# Mutating a nanobody against a YARHG domain-containing protein

The starting design is a 120-residue nanobody that rests its three CDR loops and part of its framework on helices and loops of a YARHG domain-containing protein from Hyphomicrobiales. All structures and binding outcomes here are computed, not measured.

Target: MTVFRILSASIAAAVTATSLLAAPAALAQDYWSQSCGDLWYRRNAIYAANGYCFKTERALRVFGNNGCRFYVEADVPMSRAERAEIDIIRSVEARKGC

Starting design: QVQLVESGGGLVQPGGSLRLSCAASGFTISDHLVSWVRQAPGEGFEWVSSILTDGIVYDGDSAKGRFTTSRDDAKNTLYLQMSNLQPEDTGVYYCATPDERTDDFEFTSWGQGTQVTVSS

The two are predicted to dock like this:
């Protein structure tokens, strides 16, 4: 009973995949270039779209509170993307000295 | 010192009327946005109306067609004239002012509230 062959030396080359973590640079760059007024409007437009009832004169004059449903900020329904956008805008506003 | 004092609440039958007052002291009421806010038992706060410094009024859905917000600058007093009251209007009614410098999430001053009860 003849059993032949084969020594296969498999050199497993470990390929290190370097994942490039791309920050959402387009959104960050877009916000950094905007005025304090535009950032304020953009952030509060998210609240308005989700039914927040504004309290200040500036916000009431711009957004009007028509059909608003949520008086407490923490109760306003938002997606993860919307919350992330608000947080980024607030961070940019703070750094710009708005 | 800054104070807001609500008054004029009480017990009324369905379809009845009440006039609420919010007397301000320690500041000029016309220098600030002032809001009417209510809370029913076991519920969150509901925005009723706001009057701006120039006298423009914004009404919430509960106020439209039934409630009138006004301000008497000489008396330093805000009013809410309520008509056609229903059991759903039962609650504690507050007047409040925001801090316009903040991010629009907090009132800096509240009154103690006045109870409105609508029942037969």
């Amino acid at each position: 009973m003849t059993v032949f062959r084969i020594l296969s030396a498999s050199i497993a080359a470990a390929v290190t995949a370097t994942s490039l973590l791309a920050a959402p640079a387009a959104l960050a760059q877009d916000y950094w270039s905007q005025s304090c007024g535009d950032l304020w409007y953009r952030r509060n437009a998210i609240y308005a779209a989700n039914g927040y009832c504004f309290k200040t004169e500036r916000a009431l004059r711009v957004f009007g509170n028509n059909g608003c449903r949520f008086y407490v900020e923490a109760d306003v329904p938002m997606s993860r993307a919307e919350r992330a956008e608000i947080d980024i805008i607030r961070s940019v506003e703070a750094r710009k000295g708005c | 010192q800054v104070q807001l004092v609500e008054s004029g609440g009480g017990l009324v039958q369905p379809g009845g009327s009440l006039r609420l007052s919010c007397a301000a002291s320690g500041f000029t009421i016309s220098d600030h946005l002032v809001s009417w806010v209510r809370q029913a038992p076991g519920e969150g706060f509901e925005w009723v109306s706001s009057i701006l410094t120039d006298g423009i009024v914004y009404d919430g859905d509960s106020a439209k067609g039934r409630f009138t917000t006004s301000r008497d600058d000489a008396k330093n007093t805000l009013y809410l004239q309520m008509s056609n009251l229903q059991p759903e209007d039962t609650g504690v009614y507050y007047c409040a002012t925001p801090d316009e410098r903040t991010d629009d999430f907090e009132f800096t001053s509240w009154g103690q509230g006045t109870q409105v009860t609508v029942s037969s």

Numbering is sequential along each chain, and residues are the binder's unless labelled as the target's. CDR1 and CDR2 gather around target Glu57, CDR3 covers the target loop from Tyr52 to Thr56, and framework Val37, Phe45 and Trp47 meet target Tyr71. Each design is made from the parent, the best design so far.

## 1. L52K and Y58L

In CDR2, Leu52 touches target Glu57 and Arg61, and Tyr58 touches target Leu60 and Gly64. Does predicted binding drop with L52K and Y58L?

Yes, sharply. No reliable pose emerges, so neither mutation can be singled out.

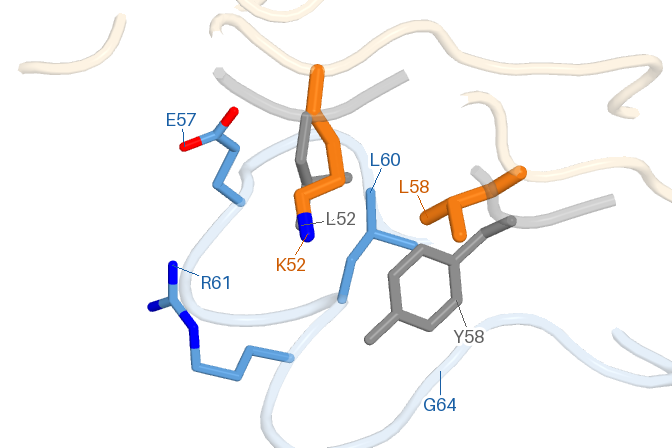
L52K and Y58L near target Glu57, Leu60 and Arg61, with old side chains gray, new ones orange and target residues blue. Each close-up shows one of several predicted models, with close polar atoms joined by dashes; the discussion ignores those that don't recur across predictions.

## 2. D104Y and F105N

In CDR3, Asp104 hydrogen-bonds to target Tyr52, Lys55 and Thr56, while Phe105 lies against target Tyr47, Tyr52, Glu73 and Arg90. Would D104Y with F105N leave binding unaffected?

Essentially yes, in the prediction, and the parent stays. Tyr104 only grazes the target, and Asn105 keeps just target Tyr52. The contacts do not explain this tolerance.

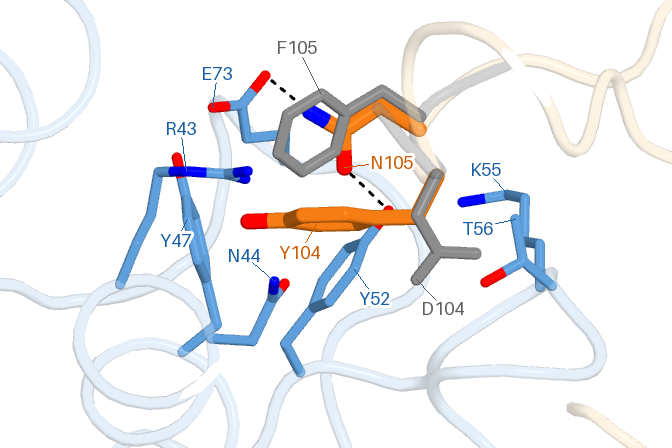
D104Y and F105N near target Tyr47, Tyr52 and Lys55.

## 3. Y58R

Y58R replaces the ring beside target Leu60 and Gly64. Which should bind more strongly, variant or parent?

Neither; they look equivalent, and the parent stays. Arg58 still reaches target Leu60, suggesting the ring is dispensable.

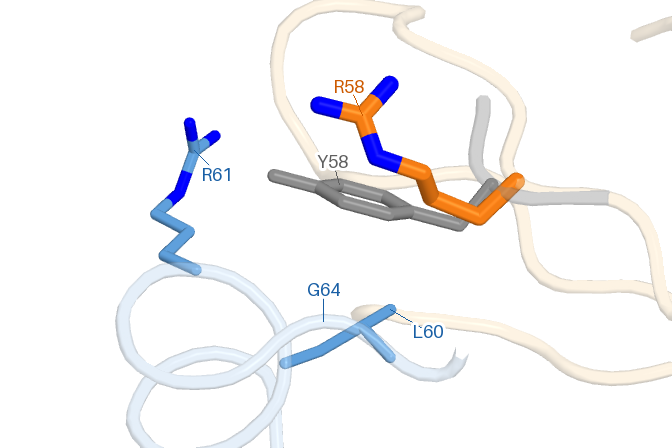
Y58R beside target Leu60, Arg61 and Gly64.

## 4. P98Y

Pro98 in CDR3 sits against target Lys55 and Thr56. Does P98Y leave affinity intact?

No, predicted affinity falls. The binder's placement becomes uncertain, perhaps because tyrosine is too bulky here.

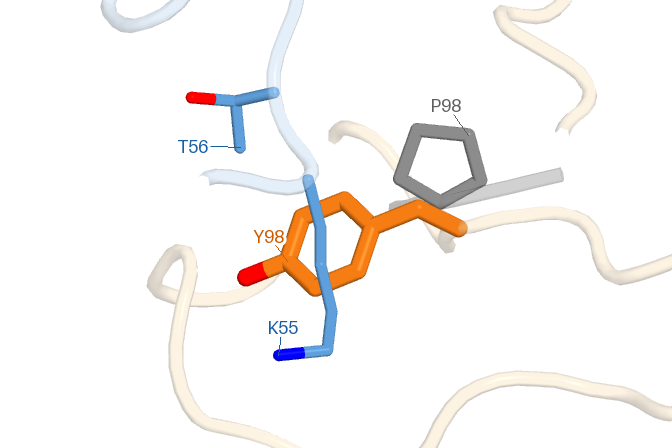
P98Y beside target Lys55 and Thr56.

## 5. E100D and D104F

Two CDR3 acids hydrogen-bond to the target backbone, Glu100 at target Glu57 and Asp104 at target Lys55 and Thr56. Do E100D and D104F lower modelled binding?

Yes, greatly, and no dependable pose remains. A shorter acid may not reach, and a phenyl ring cannot replace a carboxylate's hydrogen bonds.

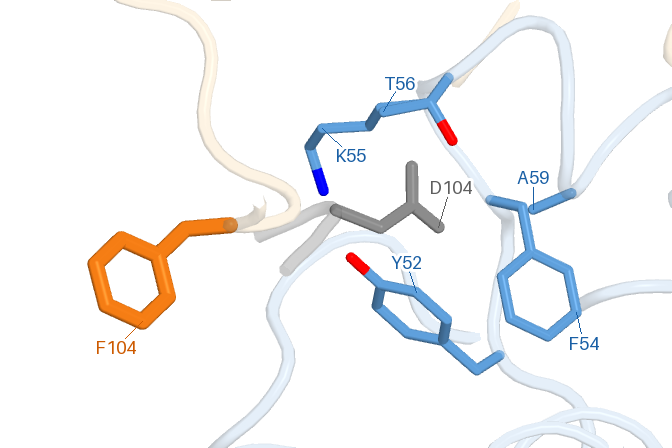
D104F, overlaid on the parent's pose, near target Tyr52, Lys55 and Thr56.

## 6. L33S

Leu33 in CDR1 leans on target Thr56 and Glu57. Is it true that L33S would make no difference?

No, predicted binding rises, and this design becomes the parent. Ser33 hydrogen-bonds to the backbone of target Lys55, while Trp47 gains contact with target Cys53 and Leu52 with target Leu60. A small hydroxyl group probably suits this exposed backbone better than leucine does.

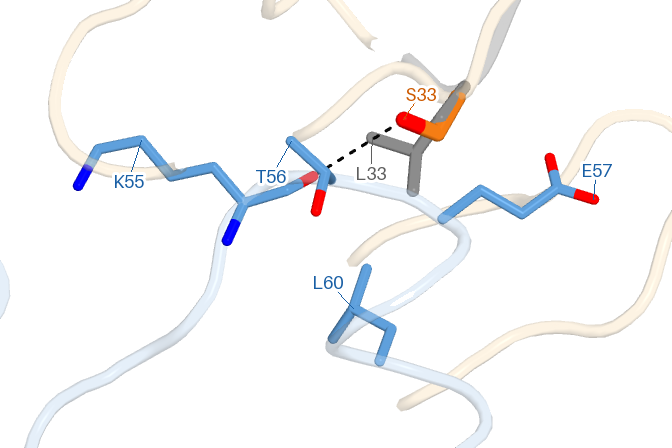
L33S near target Lys55, Thr56 and Glu57.

## 7. L52Y and D54W

Leu52 touches target Glu57, Leu60 and Arg61, and Asp54 forms a salt bridge with that arginine. How does L52Y with D54W rank against the parent?

The parent is predicted to bind far more strongly. The variant has no convincing pose; crowding and loss of the charge pair are plausible causes.

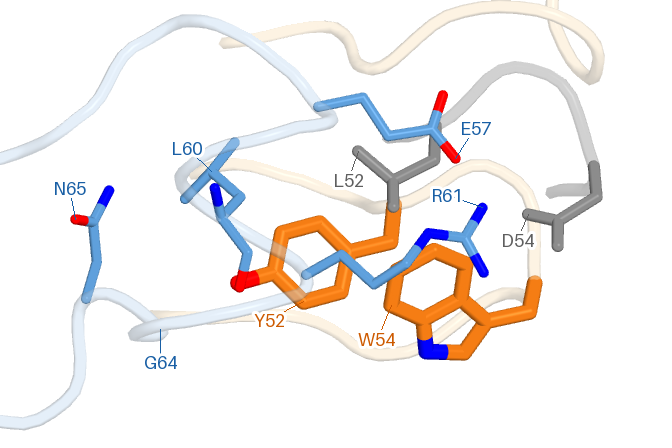
L52Y and D54W near target Glu57, Leu60 and Arg61.

## 8. S33H and S50F

Ser33 bonds to the backbone of target Lys55, and Ser50 in CDR2 skims target Leu60. Does affinity survive S33H with S50F?

No, computed affinity drops steeply, with no trustworthy pose. Two rings may not fit where serines sat.

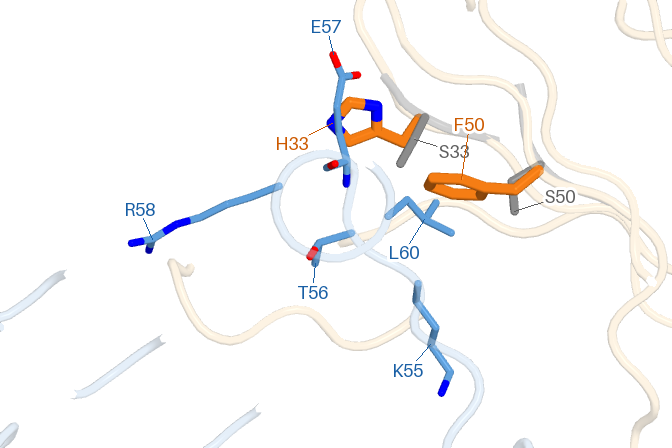
S33H and S50F, overlaid on the parent's pose, near target Lys55, Glu57 and Leu60.

## 9. P98V and E106M

In CDR3, Pro98 contacts target Lys55 and Thr56, and Glu106 brushes that lysine. Does binding drop with P98V and E106M?

No, it is predicted to hold steady, and the parent stays. Val98 keeps proline's contacts, so a compact substitute seems acceptable, although Ser33 loses its own.

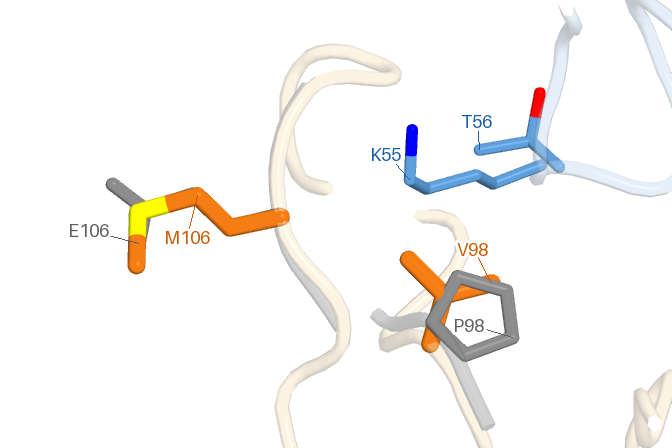
P98V and E106M beside target Lys55 and Thr56.

## 10. E106V

Glu106 hardly reaches target Lys55. Would E106V leave binding unaffected?

Yes, the prediction is about the same, and the mutation is not kept. Val106 is equally peripheral, suggesting this position contributes little.

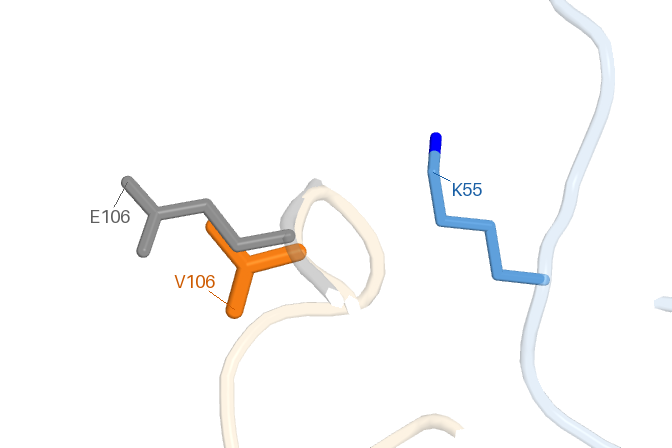
E106V near target Lys55.

## 11. I56T and F107K

Ile56 in CDR2 grazes target Arg61, while Phe107 in CDR3 rests on target Lys55 and Tyr71. Which binds more strongly, the parent or the I56T, F107K variant?

The variant, by a large predicted margin, and it becomes the parent. Thr56 remains marginal and Lys107 has no lasting contact, but the pose shifts. Asp103 now hydrogen-bonds to target Tyr52 and Lys55, and Asp54 and Glu100 no longer crowd the like charge of target Glu57. The gain may come from this rearrangement, though neither mutation can be credited alone.

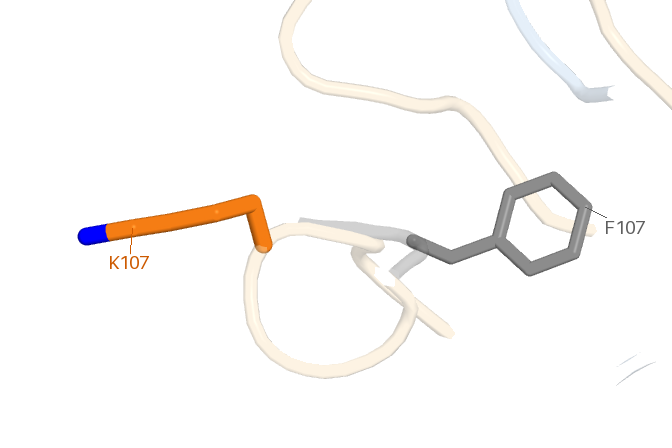
F107K, with the old binder overlaid on the new pose and no target residue near enough to draw.

## 12. D103W and F105Y

Asp103 grips the target loop at Tyr52, Lys55 and Thr56, and Phe105 now lies on target Tyr71 and Val72. Do D103W and F105Y leave affinity intact?

No, predicted affinity declines. The binder adopts a different pose, with Tyr105 against target Trp40 and Tyr41 and Trp103 scarcely engaged. Losing the aspartate's hydrogen bonds may release CDR3.

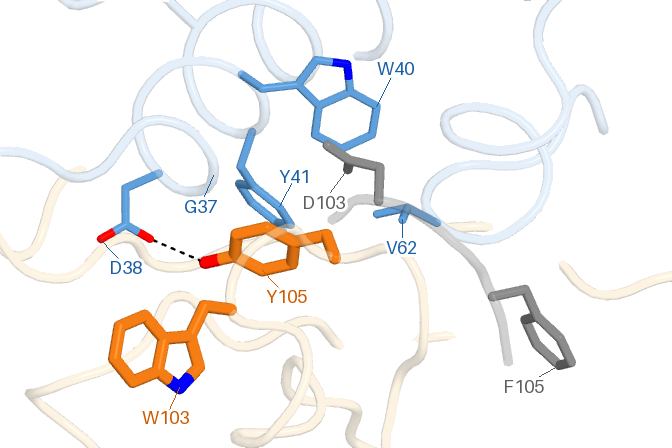
D103W and F105Y near target Asp38, Trp40 and Tyr41, with the old binder overlaid on the new pose.

## 13. S33L and F105L

Ser33 bonds to target Lys55, and Phe105 touches target Tyr71 and Val72. Does modelled binding drop with S33L and F105L?

Yes, heavily. In a shifted pose, Leu33 makes contact without the hydrogen bond, and Leu105 only skims the surface. This fits the earlier preference for Ser33, though both mutations may contribute.

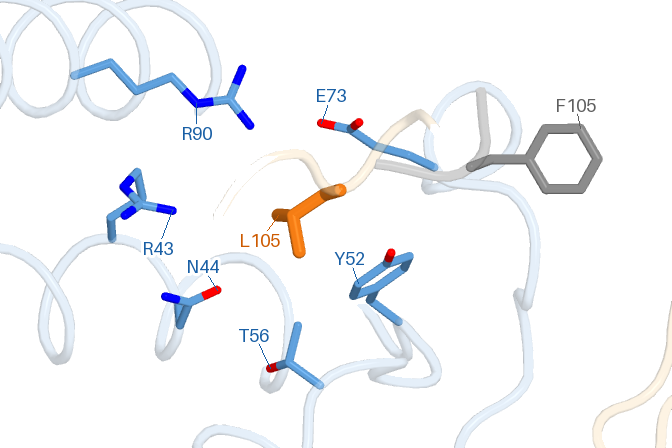
F105L near target Arg43, Tyr52 and Glu73, with the old binder overlaid on the new pose.

## 14. L52Y and E100K

Leu52 nestles among target Glu57, Leu60 and Arg61, and Glu100 bonds to that glutamate's backbone. Would L52Y with E100K leave binding unchanged?

No, predicted binding falls far, and no reliable pose is found. Lysine complements the target's charge here but cannot accept a backbone hydrogen bond, and tyrosine may again be too large.

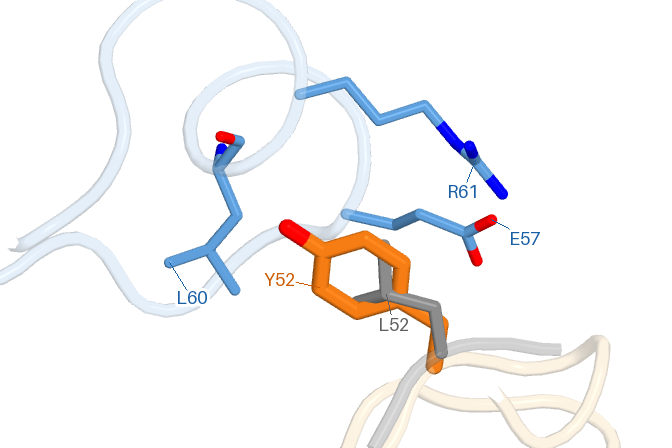
L52Y beside target Glu57, Leu60 and Arg61.

## 15. P98A and F105R

Pro98 meets target Lys55 and Thr56, and Phe105 meets target Tyr71 and Val72. Which is predicted to bind better, the parent or P98A with F105R?

Neither, so the parent stays. Ala98 retains target Lys55, and Arg105 hydrogen-bonds to target Asn44 but approaches the positive target Arg43. Gains and losses may cancel.

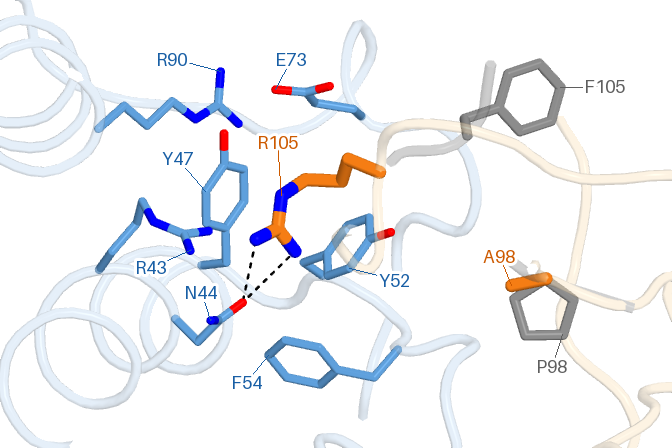
P98A and F105R with target Arg43, Asn44 and Tyr47, the old binder overlaid on the new pose.

## 16. E100Q

Glu100 touches target Thr56 and bonds to the backbone of target Glu57. Does E100Q preserve affinity?

No, computed affinity plunges. Gln100 holds no stable contact despite its similar size, which suggests the charged carboxylate matters as a hydrogen-bond acceptor.

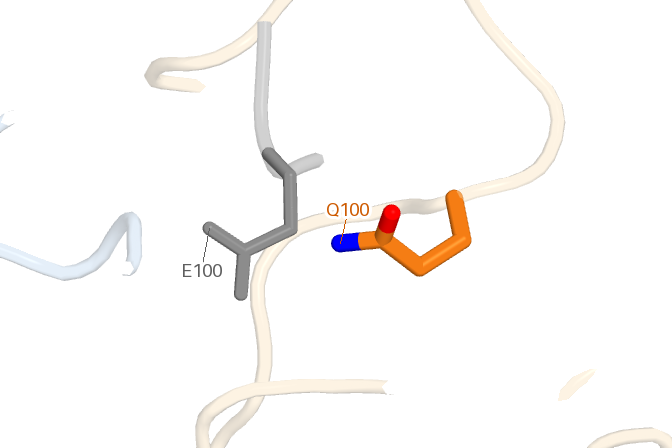
E100Q, with the old binder overlaid on the new pose and no target residue near enough to draw.

## 17. Y58F

Tyr58 rests on target Leu60. Does Y58F weaken binding?

No, predicted binding holds, and the parent stays. Phe58 touches target Leu60 and Gly64, so the hydroxyl appears unnecessary.

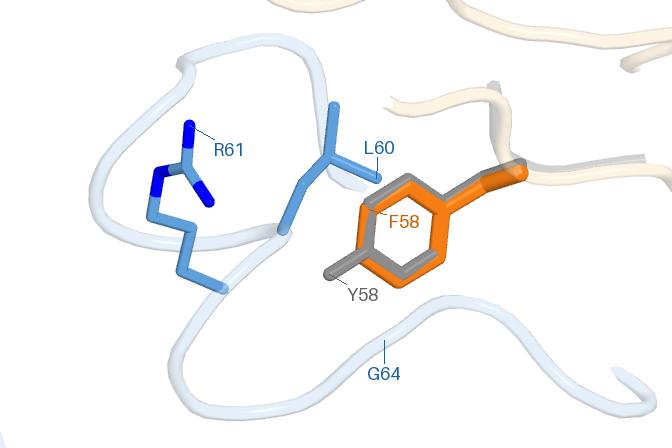
Y58F beside target Leu60, Arg61 and Gly64.

## 18. L52R and T108D

Leu52 contacts target Glu57, Leu60 and Arg61, while Thr108 in CDR3 brushes target Lys55 and Tyr71. Is it true that L52R with T108D would have no effect?

No, binding is expected to drop greatly. Arg52 forms a salt bridge with target Glu57, and Asp108 another with target Lys55. However, Arg52 also nears target Arg61, which loses its bridge to Asp54. Repulsion and lost contacts may outweigh the new pairs.

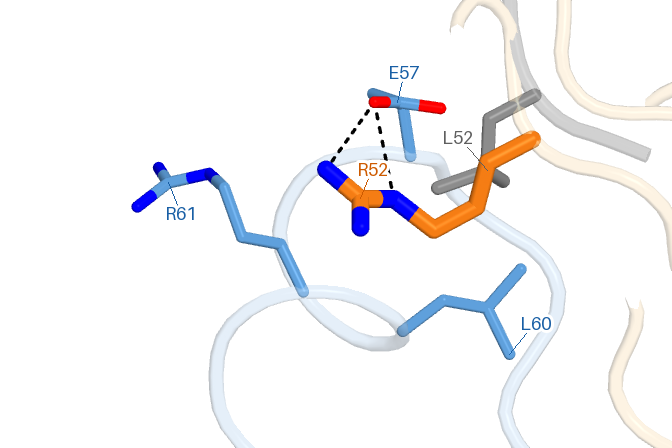
L52R beside target Glu57, Leu60 and Arg61.

## 19. T53S and F105Q

Thr53 in CDR2 hydrogen-bonds to target Glu57, and Phe105 lies on target Tyr71 and Val72. How does T53S with F105Q rank against the parent?

The variant is predicted to bind more strongly and is kept. Ser53 preserves the hydrogen bonds. As the pose shifts, Gln105 bonds to target Arg43, Asn44 and Arg90, and Asp103 pairs with target Arg43. A neutral amide plausibly suits this arginine-rich patch, though the two mutations are not tested separately.

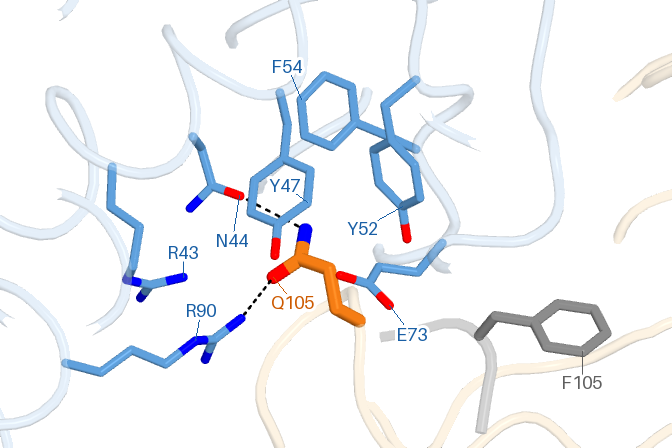
F105Q near target Arg43, Asn44 and Arg90, with the old binder overlaid on the new pose.

## What does this target want from a binder?

The best design overall is design 19, carrying L33S, T53S, I56T, F105Q and F107K. It has a confidently modelled interface and is predicted to bind far better than the start.

Final design: QVQLVESGGGLVQPGGSLRLSCAASGFTISDHSVSWVRQAPGEGFEWVSSILSDGTVYDGDSAKGRFTTSRDDAKNTLYLQMSNLQPEDTGVYYCATPDERTDDQEKTSWGQGTQVTVSS

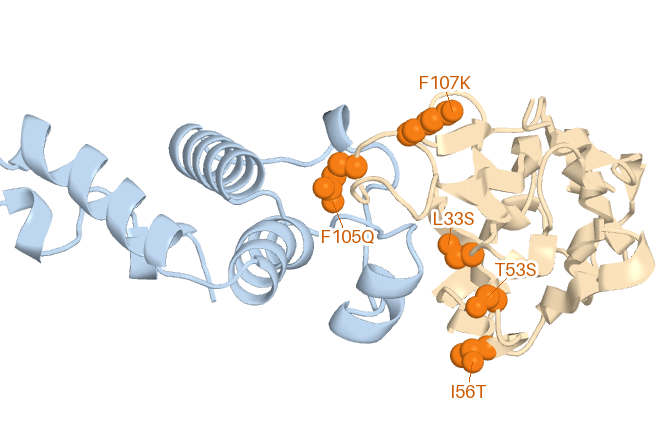
The final complex, with the target pale blue, the binder pale orange and side chains changed from the start as orange spheres.

The predictions favor hydrogen-bond partners for the target backbone from Lys55 to Glu57: a small Ser33, a charged Glu100 and, in the final pose, Asp104, although one earlier design tolerates its loss. The target's arginines are met by acids at binder positions 54 and 103 and an amide at 105, while Ser53 offers a hydroxyl to target Glu57. Nonpolar contact comes from Leu52, a compact residue at 98, and framework Val37, Trp47 and Trp110 around target Tyr71. Thr56 and Lys107 are favored as a pair, apparently indirectly, and binder positions 58 and 106 allow some variety.

The predictions disfavor removing the charge of Glu100 or putting tyrosine at 98. Mostly from paired mutations, they also argue against bulky residues at binder positions 33, 54 and 103, and aromatic or positive ones at 52, even when new salt bridges form.